User: The target is the iron-sulfur cluster assembly protein CyaY from Burkholderia cenocepacia: MSDTEYLARAEAVLAAVERTVDVANDGDHDIDLERNGSVLTLTFENGSKIIVNLQPPMKEVWIAAKAGGFHYRFIDGEWRDTRTGTEFFSALTDYATQQAGLPITFSA

The starting antibody Fv, numbered sequentially along each chain, is: VH: QVQLVQSGAEVKKPGASVKVSCKASGYTFTDYAHHWVRQAPGQGLEWMGYIFPLVDLIKYNEKFRGKATMTSDTSASTAYMELSSLRSDDTAVYYCARALGFSDVAAYWGQGTTVTVSS VL: DIVMTQSPSTLSASVGDRVTITCKASQDIEEYLAWYQQKPGKAPKLLISDATYLQSGVPSRFSGSGSGTEFTLTISSLQPDDFATYFCQQYFDIPYTFGQGTKLEIK

Predicted starting complex, target first:
């Protein structure tokens, strides 16, 4: 995958996360969203955070959450955890729901 | 300028505890993971764990679970590592190090703190 | 734990020599590998991250290569300042293990 293709696909991930948070905040959620370049920070009402950031040298997208640090690579049309194969949006849904204490579903 | 300044050398008796400090300057302390690495005399480097205050994440090398406790004081931009129930084989230089950007690689190192455990 | 094995353990060389240090991982670690230089009584200094990315301020005679399970640090023309111990470290999965080190000595 070229650097240009990586950036386009990885930026689409950050955009999808931002859209989901915006929609959730129109409902029952109060999630603070901060974007600084390639770093997206979600802050939940209890003060806990999730970071989603881009890792261009490795062509990955990373999640740092209370559950741990996770690395995703684009494989067969999806962003998959490099260790477990778990799909990115499914995993983020799990981590964010745990930290928010209220269901939130992320999708592409 | 990124800088990490560690507390001074310590001499302890077996069974005591020690708390090593690592004061950060030149960056926003909470935005980076801080690693702890030890080096016993004449030996290689051994990763002990990291603390990442922004996401309230702490990970230990299982070898040091129960021996080492990592904490931080974000208002003081300082990471701490406490070693308990000290034994002679805990004698080592203990380093703190800040991650490189949002990578897990240890890029900026403190000067090290020598902990000597002897009778 | 992922085991990192360096070779050689000790390397004797002369100023001007091209030297190569190898690091092998017990499993695929992609490019999550760093090289450090350490001189006696000093903290390690990061030379290379992501297997090949040379750090700012590190001389261009240093280079890294490899991916997956085999990695190489090369010094193209050895200088007096380069006599030190070199470590690789993987940061693919915790614990972030180091190789045992390679001591580069003057011949």
């Amino acid at each position: 995958m070229s650097d240009t293709e990586y950036l386009a696909r990885a930026e689409a991930v950050l955009a999808a996360v931002e859209r989901t948070v915006d929609v959730a905040n129109d409902g029952d959620h109060d999630i603070d969203l901060e974007r600084n370049g390639s770093v997206l920070t979600l802050t939940f009402e209890n003060g806990s955070k999730i970071i989603v950031n881009l890792q261009p040298p490795m062509k990955e997208v990373w999640i740092a959450a209370k559950a741990g640090g996770f690395h995703y690579r684009f494989i067969d049309g999806e962003w998959r955890d490099t260790r477990t194969g778990t799909e990115f949006f499914s995993a983020l849904t799990d981590y964010a729901t745990q930290q928010a204490g209220l269901p939130i579903t992320f999708s592409a | 300028q990124v800088q990490l300044v560690q507390s001074g050398a310590e001499v302890k008796k077996p069974g005591a505890s020690v708390k090593v400090s690592c004061k950060a300057s030149g960056y926003t302390f909470t935005d980076y993971a801080h690693h702890w690495v030890r080096q016993a005399p004449g030996q290689g480097l051994e990763w002990m764990g990291y603390i990442f205050p922004l996401v309230d994440l702490i990970k230990y090398n299982e070898k040091f679970r129960g021996k080492a406790t990592m904490t931080s004081d974000t208002s003081a931009s300082t990471a701490y590592m406490e070693l308990s129930s000290l034994r002679s084989d805990d004698t080592a230089v203990y380093y703190c190090a800040r991650a490189l950007g949002f990578s897990d690689v240890a890029a900026y190192w403190g000067q090290g703190t020598t902990v000597t455990v002897s009778s | 734990d992922i085991v990192m094995t360096q070779s050689p353990s000790t390397l004797s060389a002369s100023v001007g020599d091209r030297v190569t240090i190898t690091c092998k991982a017990s499993q695929d670690i992609e490019e999550y590998l760093a090289w450090y230089q350490q001189k006696p009584g000093k903290a390690p200094k990061l030379l290379i991250s992501d297997a090949t990315y040379l750090q700012s301020g590190v001389p261009s005679r240093f280079s890294g290569s490899g991916s997956g399970t085999e990695f190489t640090l090369t010094i193209s023309s050895l200088q007096p300042d380069d006599f030190a111990t070199y470590f690789c470290q993987q940061y693919f999965d915790i614990p972030y293990t180091f190789g045992q080190g390679t001591k580069l000595e003057i011949k």

Model: All structures and binding changes described here are computational predictions, not experimental observations.

User: The first design combines VH F102L and VL D93T. F102 rests against target V39 and N53, while D93 grazes target R83. Briefly, what happens to binding?

Model: The pair is predicted to impair it, so the start remains the parent sequence. No reliable pose emerges, and this design cannot separate the two substitutions.

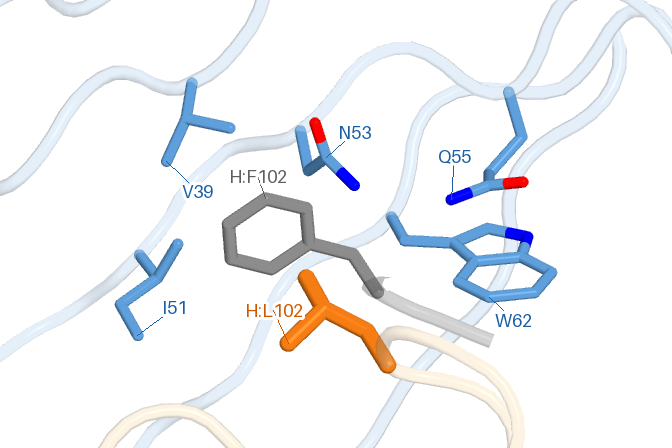
VH F102L is shown with target V39, I51, N53, Q55 and W62, with the old side chain gray, the new one orange and target residues blue. The close-ups each come from a single predicted structure, whose polar contacts are dashed; the text counts only contacts that most of the models share.

User: Next come VH F52Y and L54W. F52 contacts target I51 and A64, and L54 contacts target K49 and I51. What is their effect?

Model: Negative, by prediction. The added bulk may crowd the surface around target I51, but without a dependable pose that is conjecture.

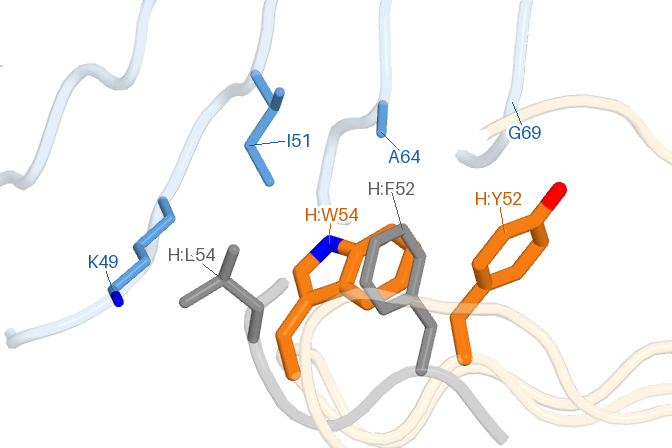
VH F52Y and L54W are shown with target K49, I51, A64 and G69.

User: VH V55 lies against target K49, I51 and A64. Would V55F compromise the binder's hold?

Model: Unlikely; the predicted hold stays about the same, and the parent sequence stands. The pose is uncertain, though the position may tolerate a larger hydrophobic group.

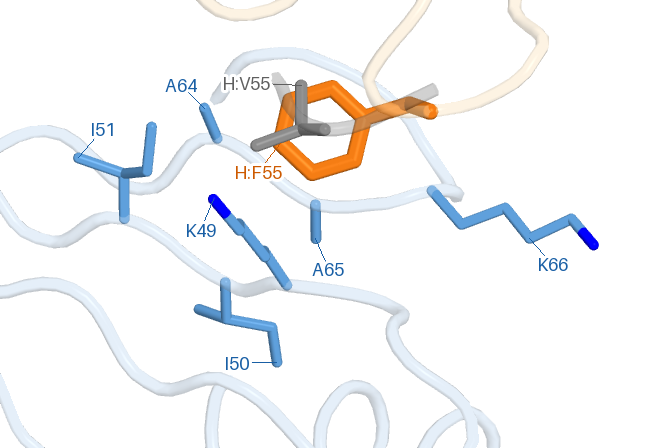
VH V55F is shown with target K49, I51, A64 and A65.

User: Is complex formation favoured or disfavoured by VL D93T alone, where the aspartate brushes target R83?

Model: Disfavoured, the model says. It gives no trustworthy pose, but the negative charge may complement R83 even without close contact. This substitution could also account for the first design's decline.

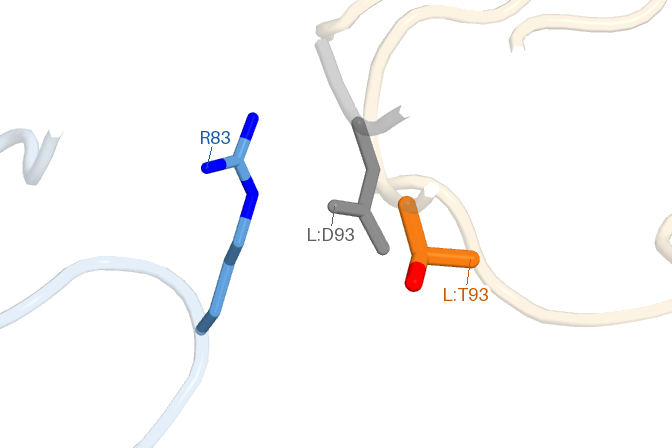
VL D93T is shown with target R83.

User: VL Y32, in CDR-L1, contacts target M58 and hydrogen-bonds to target E60 and H71. Does Y32R make a better or worse binder?

Model: Probably a worse one, by prediction, so tyrosine stays. The pose is unresolved; arginine might pair with E60, but may not replace both a flat ring and its hydroxyl.

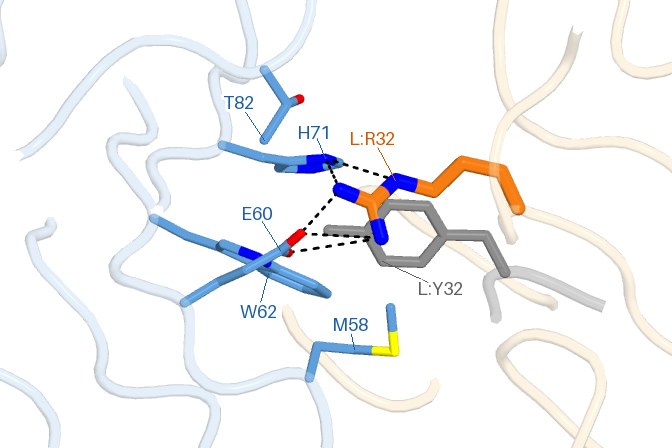
VL Y32R is shown with target M58, E60, W62, H71 and T82.

User: In CDR-H2, VH L54 touches target K49 and I51, and VH L57 sits against target G68. Briefly, what do L54D and L57D together do to binding?

Model: Essentially nothing in the model, and neither is kept. D54 forms a salt bridge with target K49, while D57 only skims G68 and its neighbours. Elsewhere, VL E30 loses its salt bridge to target R73 and VL Y32 its hydrogen bond to target E60, so gains and losses may cancel.

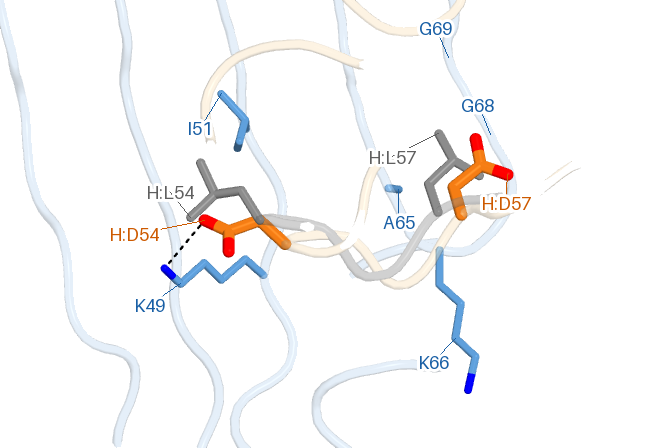
VH L54D and L57D are shown with target K49, I51, K66 and G68.

User: VH F52 meets target I51 and A64, while VH S103, in CDR-H3, scarcely reaches target Q55 and W62. What is the effect of F52L with S103F?

Model: Strongly positive, by prediction, and this becomes the parent sequence. L52 only grazes A64, but F103 nestles against target W62, I63, A64, G69 and H71. Its ring plausibly covers strand surface that serine cannot reach, although this design alone cannot divide the credit.

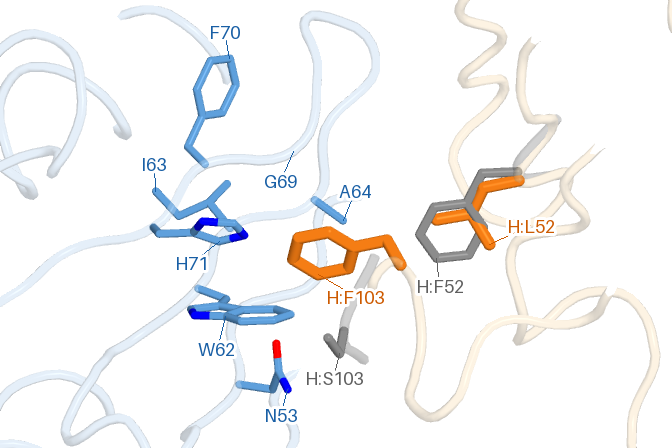
VH F52L and S103F are shown with target W62, I63, A64, G69 and H71, with the old binder overlaid on the new pose.

User: VH Y50 makes only glancing contact with target G69. Would Y50L compromise the hold?

Model: Yes, the predicted hold weakens, so Y50 stays. L50 has no lasting target contact, VH F102 moves off target V39, and VH F103 loses target I63 and A64. The tyrosine may help position CDR-H3.

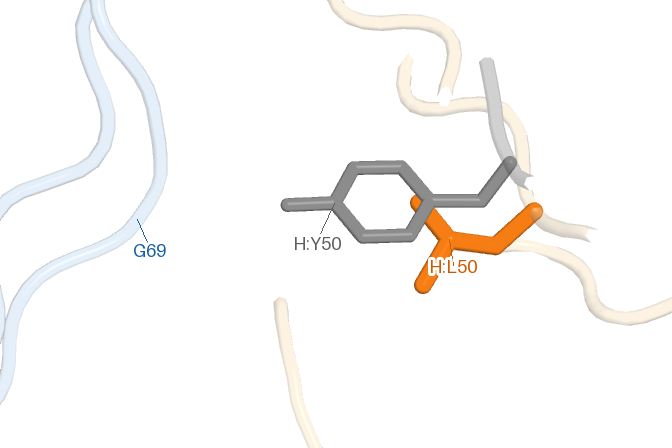
VH Y50L is shown with target G69.

User: VH F103 covers the patch around target W62 and H71. Is complex formation favoured or disfavoured by reverting it with F103S?

Model: Heavily disfavoured in the model, so F103 stays. No reliable pose remains. Because VH L52 is unchanged, this isolates the phenylalanine as a major contributor, probably through burial of its ring.

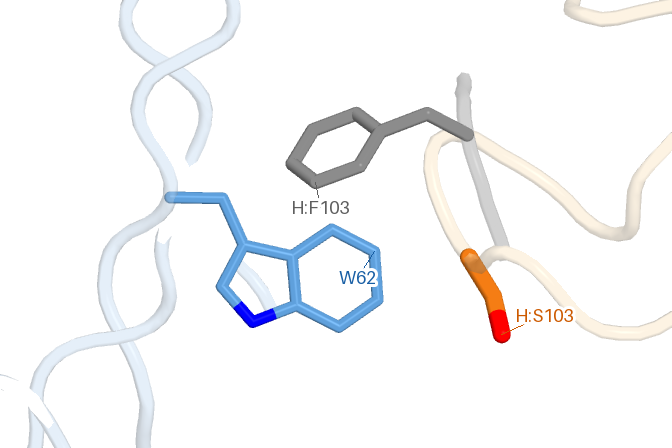
VH F103S is shown with target W62, with the old binder overlaid on the new pose.

User: VL Y32 now lies against target E60, H71 and T82, hydrogen-bonding to each. Does Y32T make a better or worse binder?

Model: A worse one is predicted, and the parent sequence stands. T32 contacts target M58 instead. Threonine keeps a hydroxyl but seems too short to reach the tyrosine's partners.

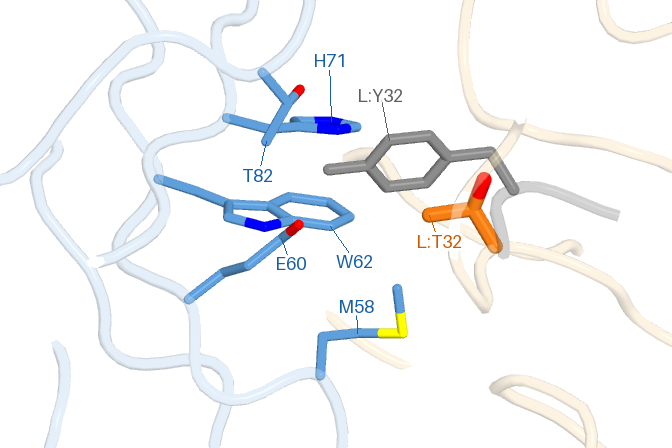
VL Y32T is shown with target M58, E60, H71 and T82.

User: VL E30 forms a salt bridge with target R73 and touches target T82. Briefly: E30I and binding?

Model: It greatly improves predicted binding and joins the parent sequence. I30 keeps the T82 contact and gives up the salt bridge, so the contacts do not explain the gain. Possibly, stripping water from the glutamate costs more than its ion pair repays.

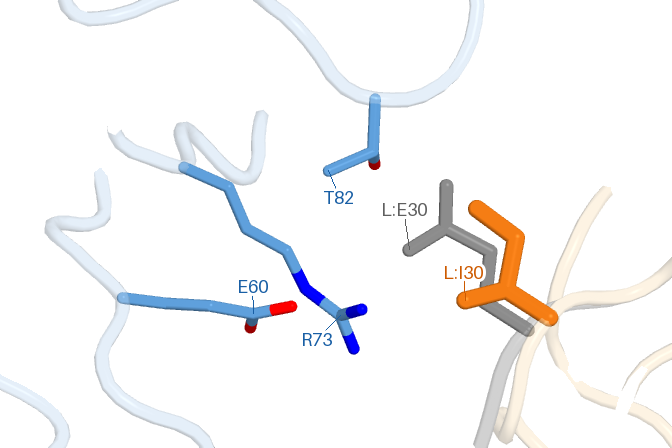
VL E30I is shown with target E60, R73 and T82.

User: VH V55 now sits against target K49, A64 and A65. What is the effect of V55N?

Model: Strongly negative, by prediction, so valine stays. N55 hydrogen-bonds to the target K49 backbone and touches K66, but the pose shifts, separating VH F102 from target V39 and VH F103 from target W62. Since phenylalanine is tolerated in the starting sequence, this site seems to prefer a nonpolar side chain.

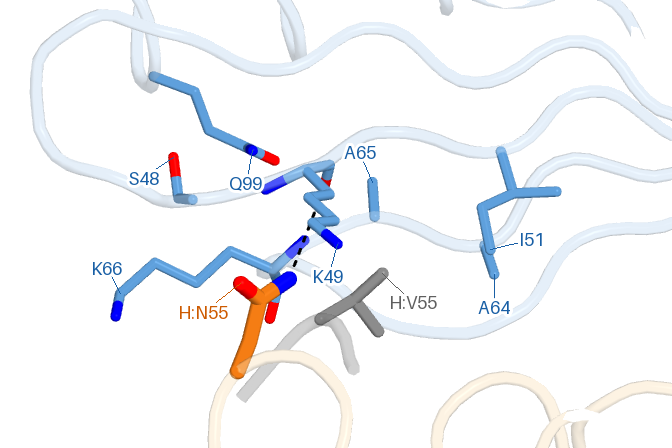
VH V55N is shown with target K49, A64, A65 and K66.

User: VH G101, in CDR-H3, has no persistent target contact. Would G101D compromise the hold?

Model: Unlikely; the hold is predicted to tighten, and D101 enters the parent sequence. It merely brushes target Q55 and W62, but VL Y32 and the VL Y91 backbone gain hydrogen bonds to target R83. The benefit may be indirect, perhaps because replacing flexible glycine steadies the loop.

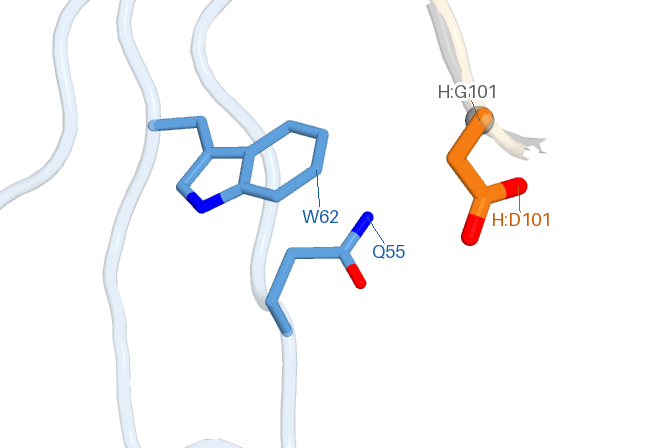
VH G101D is shown with target Q55 and W62.

User: VH L54 contacts target K49 and I51. VL Y32 touches target H71 and hydrogen-bonds to target E60, T82 and R83. Is complex formation favoured or disfavoured by L54Q with Y32W?

Model: Strongly disfavoured in the model, so neither is kept. Q54 retains only I51, while W32 touches T82 and R83 without the hydrogen bonds. VH F102 also leaves target V39 and N53. Losing the tyrosine hydroxyl may matter, but neither substitution is isolated.

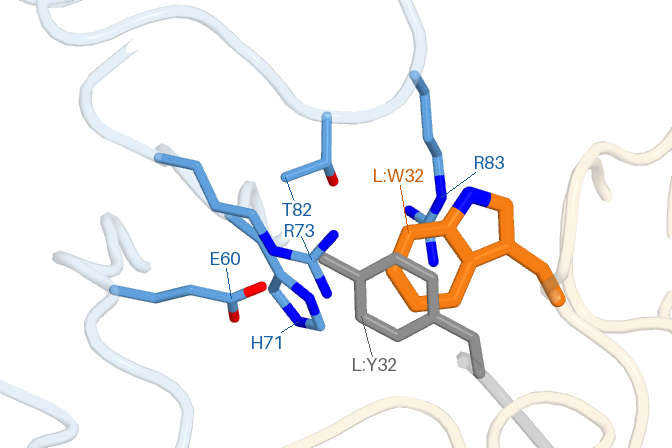
VL Y32W is shown with target E60, H71, R73, T82 and R83.

User: Which design is best overall?

Model: The one carrying VH F52L, G101D and S103F with VL E30I. It is predicted to bind far better than the start, with a confidently modelled interface: VH: QVQLVQSGAEVKKPGASVKVSCKASGYTFTDYAHHWVRQAPGQGLEWMGYILPLVDLIKYNEKFRGKATMTSDTSASTAYMELSSLRSDDTAVYYCARALDFFDVAAYWGQGTTVTVSS VL: DIVMTQSPSTLSASVGDRVTITCKASQDIIEYLAWYQQKPGKAPKLLISDATYLQSGVPSRFSGSGSGTEFTLTISSLQPDDFATYFCQQYFDIPYTFGQGTKLEIK

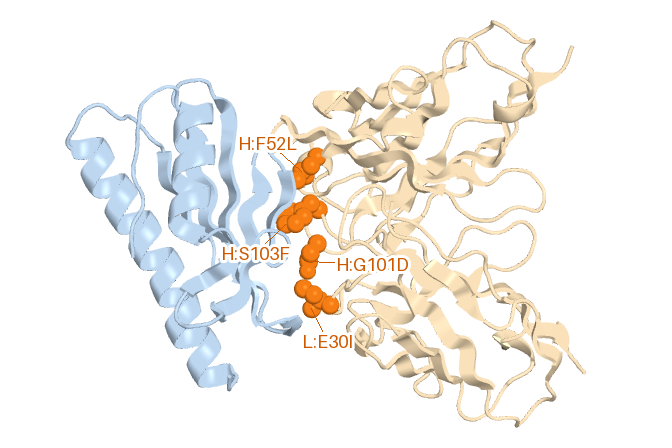
The final complex is shown with the target pale blue, the binder pale orange and side chains that differ from the start as orange spheres.

User: What does this target want from a binder?

Model: The predictions favour hydrophobic coverage of its strands: an aromatic ring at VH 103 against target W62, A64 and H71, and a nonpolar residue at VH 55 beside target K49 and A64. VH F102 covers target V39, I51 and N53, though its contribution is never isolated.

They also favour tyrosine at VL 32, hydrogen-bonding to target E60, T82 and R83, and isoleucine over glutamate at VL 30, while VL E31 pairs with target R73. VH Y50, VH D101 and VL D93 are preferred despite little direct contact.

The predictions argue against shrinking VH 103 to serine, putting a polar amide at VH 55, replacing VL Y32, or assuming that a residue with little target contact is free to change.